# A minibinder for a RAMA domain, substitution by substitution

Our target is a RAMA domain-containing protein from Actinomadura.

The target sequence, possibly one domain of that protein: MIGFGDDPNSVLRRLAGLNATVSPRVGNRVEDQPNEHKDGKLLPLIEAGRLRAGDMLIWRRPRKKETYRATVTERGCIRLEDGEVFTDPSPAAAKLAGQQTNGWDAWKFDGTKLNDLK

The starting minibinder: SPSPYEVNQINQVLDPYIEDQYLRFIEQNPEIKARLLSGALSEKEAIELFNEVARGIPDSEYRDVIRKNMPGASEAAIEAAVAEFVRDINQ

Co-folded model of the target and the binder:
């Protein structure tokens, strides 16, 4: 959808970009994240050009007054700020929330739910 | 008391709903959006401004959202989920 030169996703993309300069956790552990090398559930979105490795995913939770950030890995996994890598967005969200969570609705790229990028 | 499973199913409706309302709040308030983009307002502060609005919405409105999206949900589960939700945004 196109509006006054910006669509709603364009505005949200700029807001996400403003927040994307957070320093990542730098420590690489010897017990690396073996999931990083596995094919993740986001890989089809990368292959379709809907995501790219290194893209920032954000989950804002006004209910809990929290915001979570993660990155897309080369093979379509999701890496949390603590460095842990998940092949599926839902277990990644569940870890952060402490309860079952649909990560495809929680995580957004540039304001668009992962479920809407399919 | 209502099952935790049913309350969790209801939260799968409530949580995305409130998250979408937050994004709409930012879009509908250009001064807040501008302050976020400039750094004059933190993300945490913007969320608290939104939660002040959310606290003013009657509980019945949240219950109606659930009923519309989950017509089979039990009223006991709806009441429990909304009460928990309202408690969370008041903390």
């Amino acid at each position: 959808m196109i509006g006054f030169g910006d669509d709603p996703n364009s505005v949200l993309r700029r807001l996400a970009g403003l927040n994307a300069t957070v320093s990542p956790r730098v420590g690489n552990r010897v017990e690396d994240q073996p999931n990083e090398h596995k094919d993740g559930k986001l890989l089809p979105l990368i292959e379709a050009g809907r995501l790219r490795a290194g893209d920032m995913l954000i989950w804002r939770r006004p209910r809990k007054k929290e915001t979570y950030r993660a990155t897309v890995t080369e093979r379509g996994c999701i890496r949390l700020e603590d460095g842990e890598v998940f092949t599926d967005p839902s277990p990644a969200a569940a870890k952060l929330a402490g309860q079952q969570t649909n990560g495809w609705d929680a995580w957004k790229f540039d304001g668009t739910k992962l479920n809407d990028l399919k | 008391s209502p099952s935790p499973y049913e309350v969790n199913q209801i939260n799968q409706v409530l949580d995305p709903y409130i998250e979408d309302q937050y994004l709409r709040f930012i879009e509908q308030n250009p001064e807040i959006k501008a302050r976020l983009l400039s750094g004059a307002l933190s993300e945490k502060e913007a969320i608290e401004l939104f939660n002040e609005v959310a606290r003013g919405i009657p509980d019945s409105e949240y219950r109606d959202v659930i009923r519309k999206n989950m017509p089979g949900a039990s009223e006991a589960a709806i009441e429990a989920a909304v009460a928990e939700f309202v408690r969370d945004i008041n903390q």

Every structure and outcome here is a model's prediction, not an experimental result.

## I18F

Following I18F, in the binder's first helix, the complex shows greatly improved predicted binding over the start. Ile18 only grazes the target's Pro62, whereas Phe18 rests against both Pro62 and Arg63. A flat aromatic ring plausibly suits the proline ring and the long arginine side chain.

The binder also shifts. Its Asn8 gains a hydrogen bond and packing with target Gln99, and its Glu19 trades a hydrogen bond to target Trp59 for a salt bridge to Lys108. Binder Asn11 and Glu84 let go of Arg63. This design becomes the parent, the one we build on and compare against.

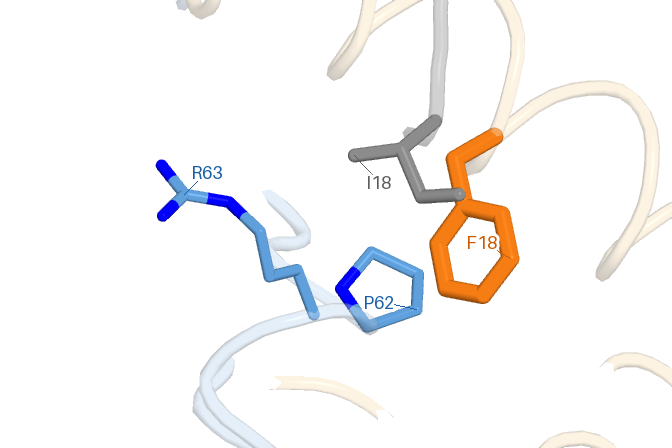
I18F beside target Pro62 and Arg63, with the old side chain gray, the new one orange and target residues blue. These views use one predicted model apiece and draw its polar contacts as dashes; the description keeps to bonds found in a majority of the models.

## E43R

For E43R, in helix 3, predicted affinity is sharply down. The parent's Glu43 lies against target Arg60, forms a salt bridge with it and hydrogen-bonds to Thr67. The variant cannot be placed reliably, probably because a positive side chain replaces the negative partner of Arg60.

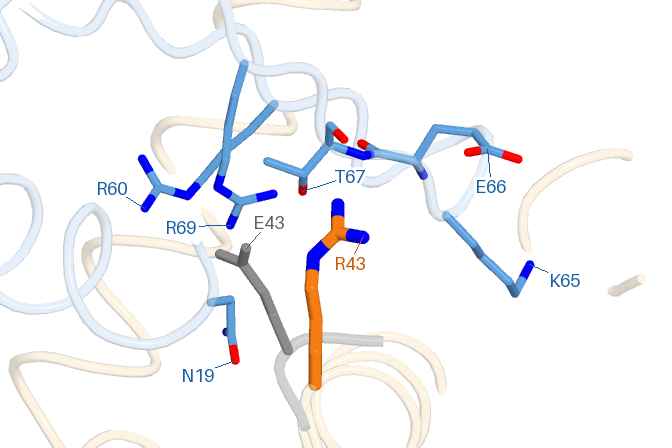
E43R laid onto the parent's pose, near target Arg60, Thr67 and Arg69.

## L23F

Taken on its own, L23F appears to disfavor binding in the model. In helix 1, Leu23 sits against the target's Leu12, while Phe23 meets target Arg60 instead. The ring's new contact may not repay the loss of a hydrophobic pairing between leucines.

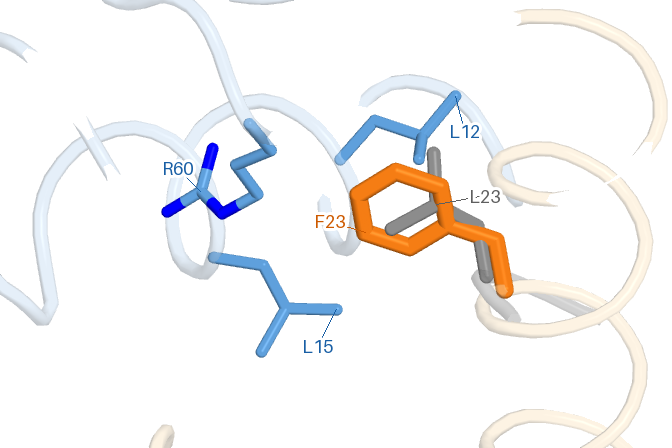
L23F with target Leu12, Leu15 and Arg60.

## F85P

Under the F85P variant, interaction with the target is expected to be strongly disfavored. Phe85, in helix 5, leans on target Arg63, and with proline no dependable pose emerges. Proline removes the aromatic surface and lacks the backbone hydrogen a helix needs, so either effect could be responsible.

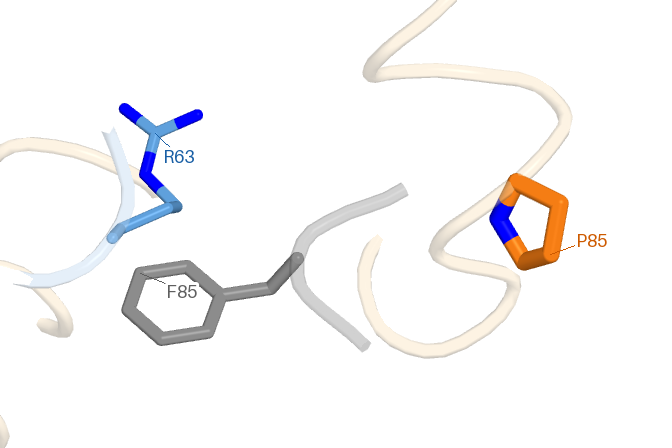
F85P overlaid on the parent's pose beside target Arg63.

## D15Y

Following D15Y, the modelled complex shows severely impaired binding. Asp15, in helix 1, makes a salt bridge with target Arg63, while the tyrosine design has no clear placement. A bulky, neutral ring presumably cannot stand in for that compact negative charge.

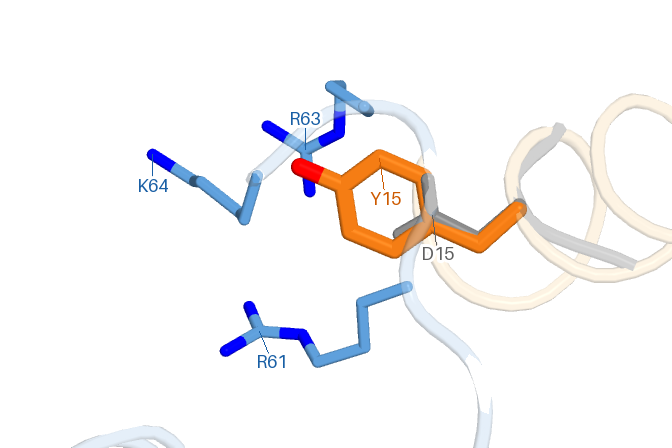
D15Y on the parent's pose, with target Arg61, Arg63 and Lys64.

## D88N

With D88N, computed affinity goes down. Asp88, in helix 5, lies against target Arg63 and forms salt bridges with both Arg63 and Lys64. Asn88 keeps the packing and hydrogen-bonds to Arg63, and binder Leu23 picks up target Pro8, but both salt bridges disappear. Because the two side chains are so similar in shape, we can infer that charge matters here.

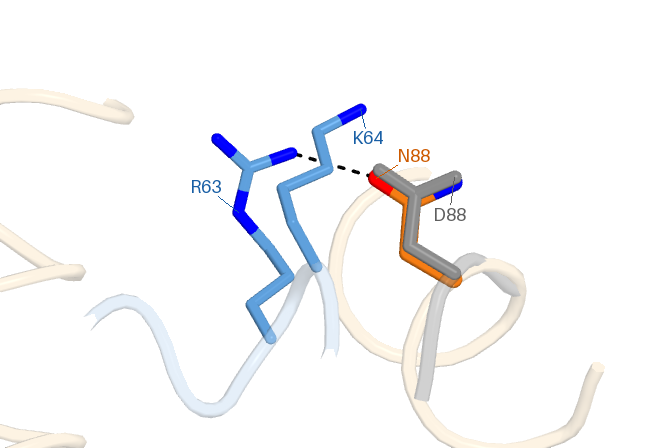
D88N with target Arg63 and Lys64.

## L36W

By itself, L36W appears to weigh heavily against predicted binding. Leu36, in helix 2, rests on the target's Leu15. The variant yields no trustworthy pose, so we can only suspect that tryptophan fits poorly where leucine sits.

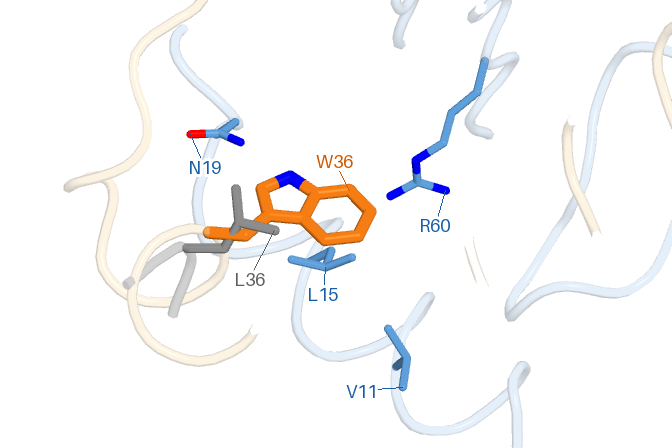
L36W superimposed on the parent's pose, near target Val11, Leu15 and Arg60.

## E27D

Under E27D, the interaction is predicted to be essentially unaffected. Glu27, in helix 1, only brushes target Asp6, Asp7 and Val11, and the shorter Asp27 makes no lasting contact. Those glancing touches seem to contribute little, and the charge is preserved. We keep Glu27.

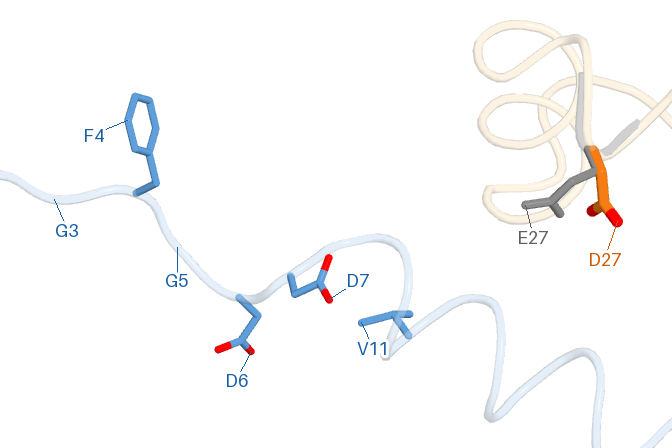
E27D with target Asp6, Asp7 and Val11.

## N8T

Following N8T, the complex shows impaired binding in the prediction. Asn8, in helix 1, lies against target Gln99 and hydrogen-bonds to Gln99 and Gln100, including the latter's backbone. Thr8 scarcely reaches either, and binder Gln12 loses its hydrogen bond to the backbone of target Asn102. Threonine is polar too, but it likely lacks the amide's reach and geometry.

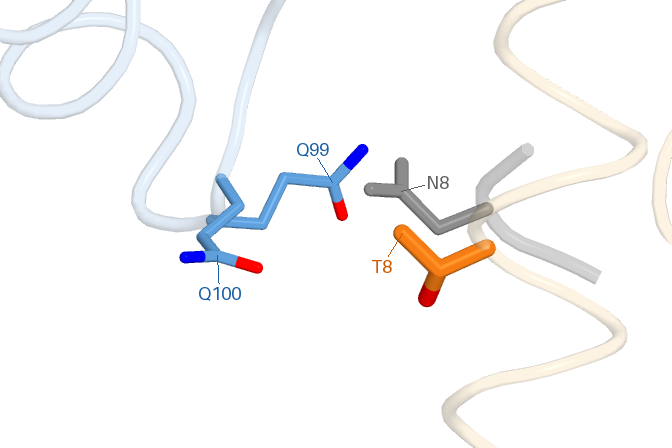
N8T beside target Gln99 and Gln100.

## P30I

For P30I, the affinity prediction falls steeply. Pro30, in helix 2, has no persistent target contact, yet the isoleucine design cannot be positioned with confidence. The contacts don't explain this, though proline may help shape the binder's own backbone.

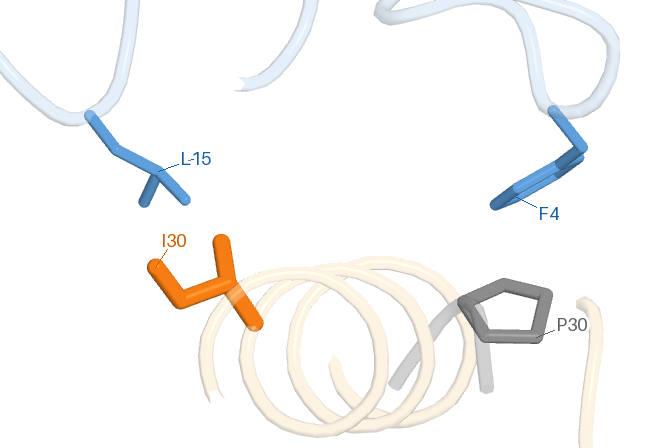
P30I laid onto the parent's pose, with target Phe4 and Leu15.

## L37W

Considered alone, L37W appears strongly unfavorable for modelled binding. Leu37, in helix 2, nestles against target Arg14 and Leu18, while the variant's placement is uncertain. Tryptophan is also hydrophobic, so its size or shape is the likelier problem.

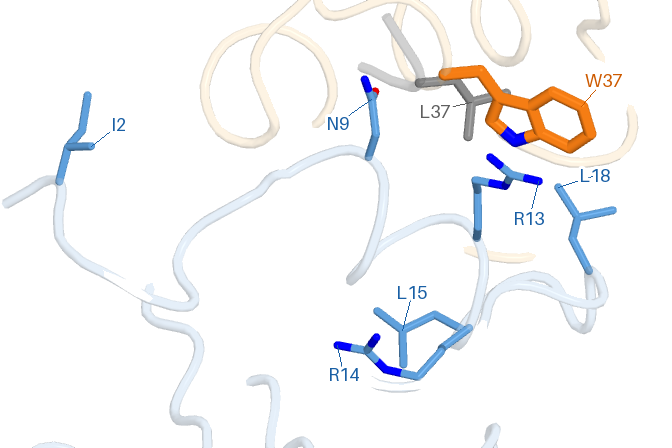
L37W near target Arg14, Leu15 and Leu18.

## K44V

With K44V in place, the interaction is expected to stay about the same. Both lysine and valine at this helix 3 position merely skim the target's Lys65, which may be why such different side chains are tolerated. The parent keeps Lys44.

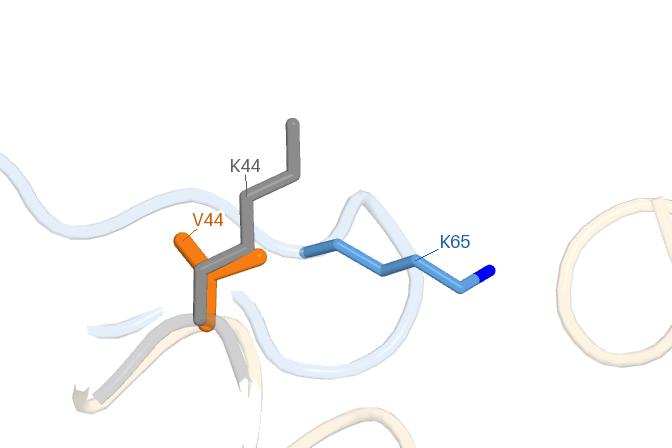
K44V beside target Lys65.

## I47M

Following I47M, the complex shows improved predicted binding. Ile47, in helix 3, contacts target Pro62 and Lys65. Met47 keeps both and adds Arg60, Arg61 and Glu66. Methionine is longer, unbranched and flexible, which probably lets it follow more of this loop and its flanking strands. We carry it forward, so the parent now contains I18F and I47M.

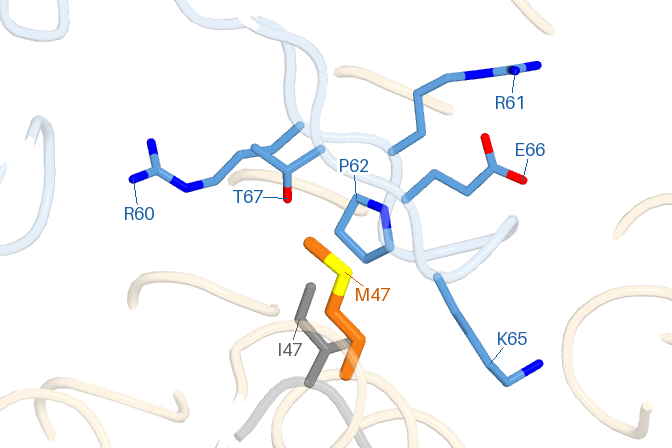
I47M among target Arg60, Arg61, Pro62, Lys65 and Glu66.

## E43Q

E43Q sends computed affinity far below the new parent's. Glu43 still has its salt bridge and packing with target Arg60 and its hydrogen bond to Thr67, but the glutamine design has no reliable pose. Glutamine retains the size and can still hydrogen-bond, so this result and E43R together point to a need for negative charge.

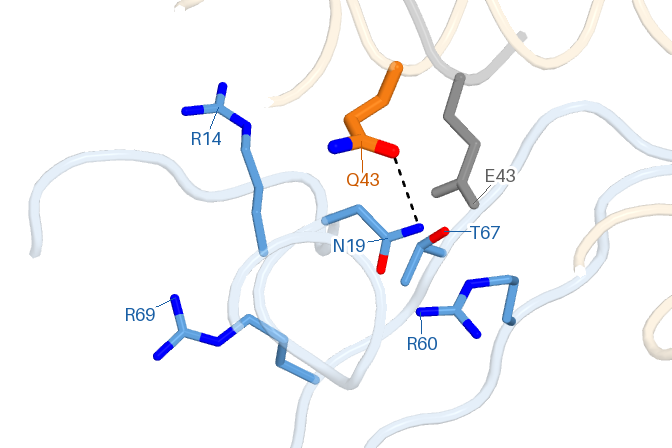
E43Q with target Arg60, Thr67 and Arg69.

## L36Y

On its own, L36Y appears to disfavor predicted binding greatly. In this parent, Leu36 only just reaches target Leu15, and the tyrosine design has no convincing placement. So light a contact hardly explains the loss. Perhaps aromatic side chains here disturb the binder's own packing.

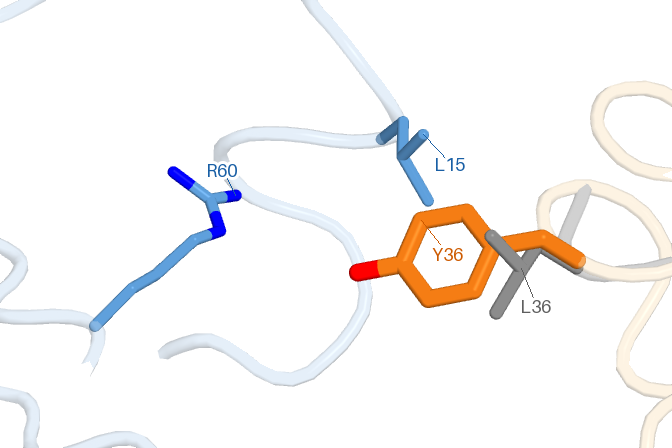
L36Y overlaid on the parent's pose, near target Leu15 and Arg60.

## E48W

Under the E48W variant, the modelled interaction is about unchanged. In helix 3, Glu48 and Trp48 both rest against target Lys65, and the variant adds a salt bridge between binder Lys44 and target Glu66. There seems to be room for a large ring, but an extra contact need not bring a net gain. We keep Glu48.

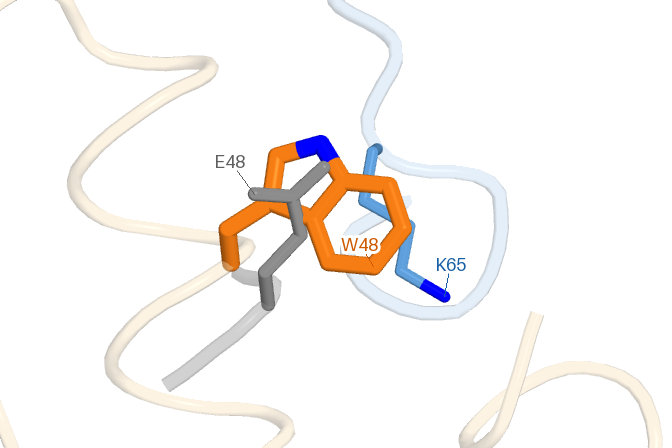
E48W beside target Lys65.

## E27L

Following E27L, predicted binding is badly impaired. Glu27 holds no stable target contact in this parent, and the leucine design cannot be placed with any certainty, so the contacts offer no explanation. Recall that aspartate is tolerated: an acidic, or at least polar, side chain may be what counts.

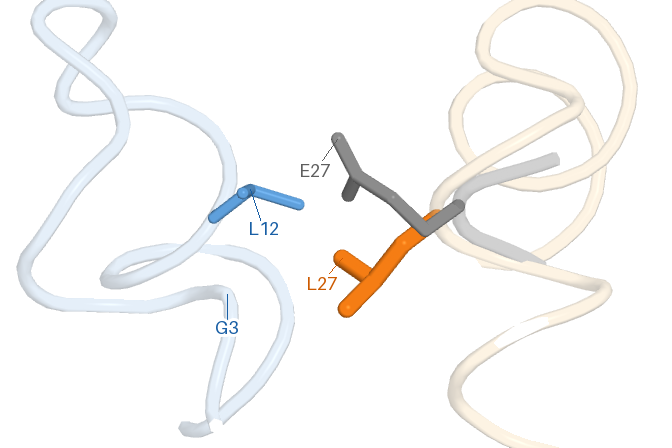
E27L on the parent's pose, with target Gly3 and Leu12.

## L36K

For L36K, expected affinity is far lower. Lys36 loses leucine's faint touch on target Leu15, and the binder shifts. Its Phe18 comes off target Pro62 and Arg63, while its Glu19 leaves Pro62 and gains a salt bridge with target Arg60. Along with the tryptophan and tyrosine results, this suggests that leucine here supports the wider arrangement of the interface.

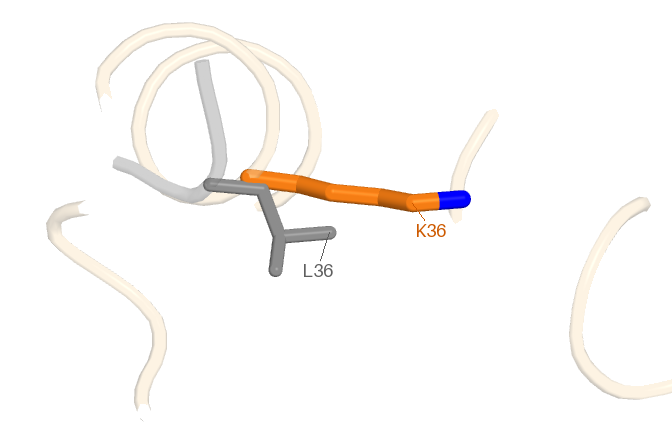
L36K with the parent laid onto the new pose, and no target residue close enough to draw.

## F50M

Taken alone, F50M appears to work strongly against binding in the model. Phe50, in helix 3, sits on target Pro62, and the methionine design finds no dependable pose. A flexible chain suits position 47, but here the proline seems to call for a flat, rigid ring.

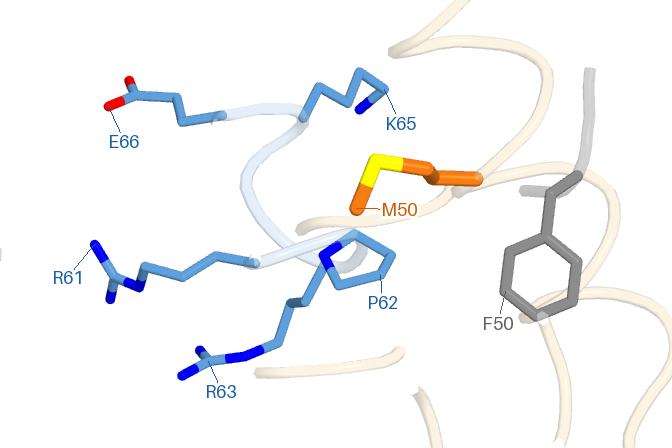
F50M superimposed on the parent's pose, near target Arg61, Pro62 and Arg63.

## I18F and I47M together

The best design overall carries I18F and I47M. It is predicted to bind far better than the start, and its interface is modelled with confidence.

Its sequence: SPSPYEVNQINQVLDPYFEDQYLRFIEQNPEIKARLLSGALSEKEAMELFNEVARGIPDSEYRDVIRKNMPGASEAAIEAAVAEFVRDINQ

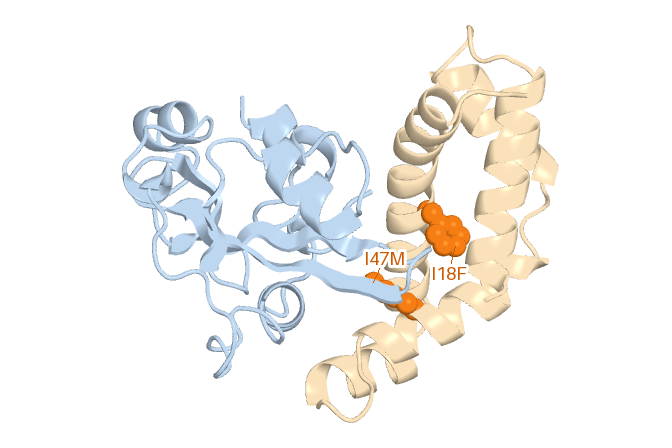
The whole final complex, with the target pale blue, the binder pale orange and the I18F and I47M side chains as orange spheres.

## What this target wants from a binder

The predictions favor covering the target's stretch from Arg60 to Glu66 with nonpolar side chains: the binder's Phe18, Tyr22 and Phe50 on Pro62, its Phe18 and Phe85 on Arg63, and its flexible Met47 across the stretch.

Around that patch, they favor acids facing the target's positive charges. Binder Asp15 pairs with Arg63, Glu43 with Arg60, Asp88 with Arg63 and Lys64, and Glu19 with Lys108. Farther out, the amides of binder Asn8 and Gln12 hydrogen-bond to the target's Gln99–Asn102 loop, and binder Leu37 meets target Leu15. For Gln12, Glu19 and Tyr22, the evidence is modelled contacts alone.

The predictions argue against removing the charge at binder positions 15, 43 or 88, putting aromatic rings at 23, 36 or 37, or using threonine at 8, lysine at 36, methionine at 50 or proline at 85. Positions 44 and 48 look more forgiving. Finally, a residue with little target contact is not necessarily free to change: the predictions favor keeping the binder's Pro30, its Leu36 and an acid at 27.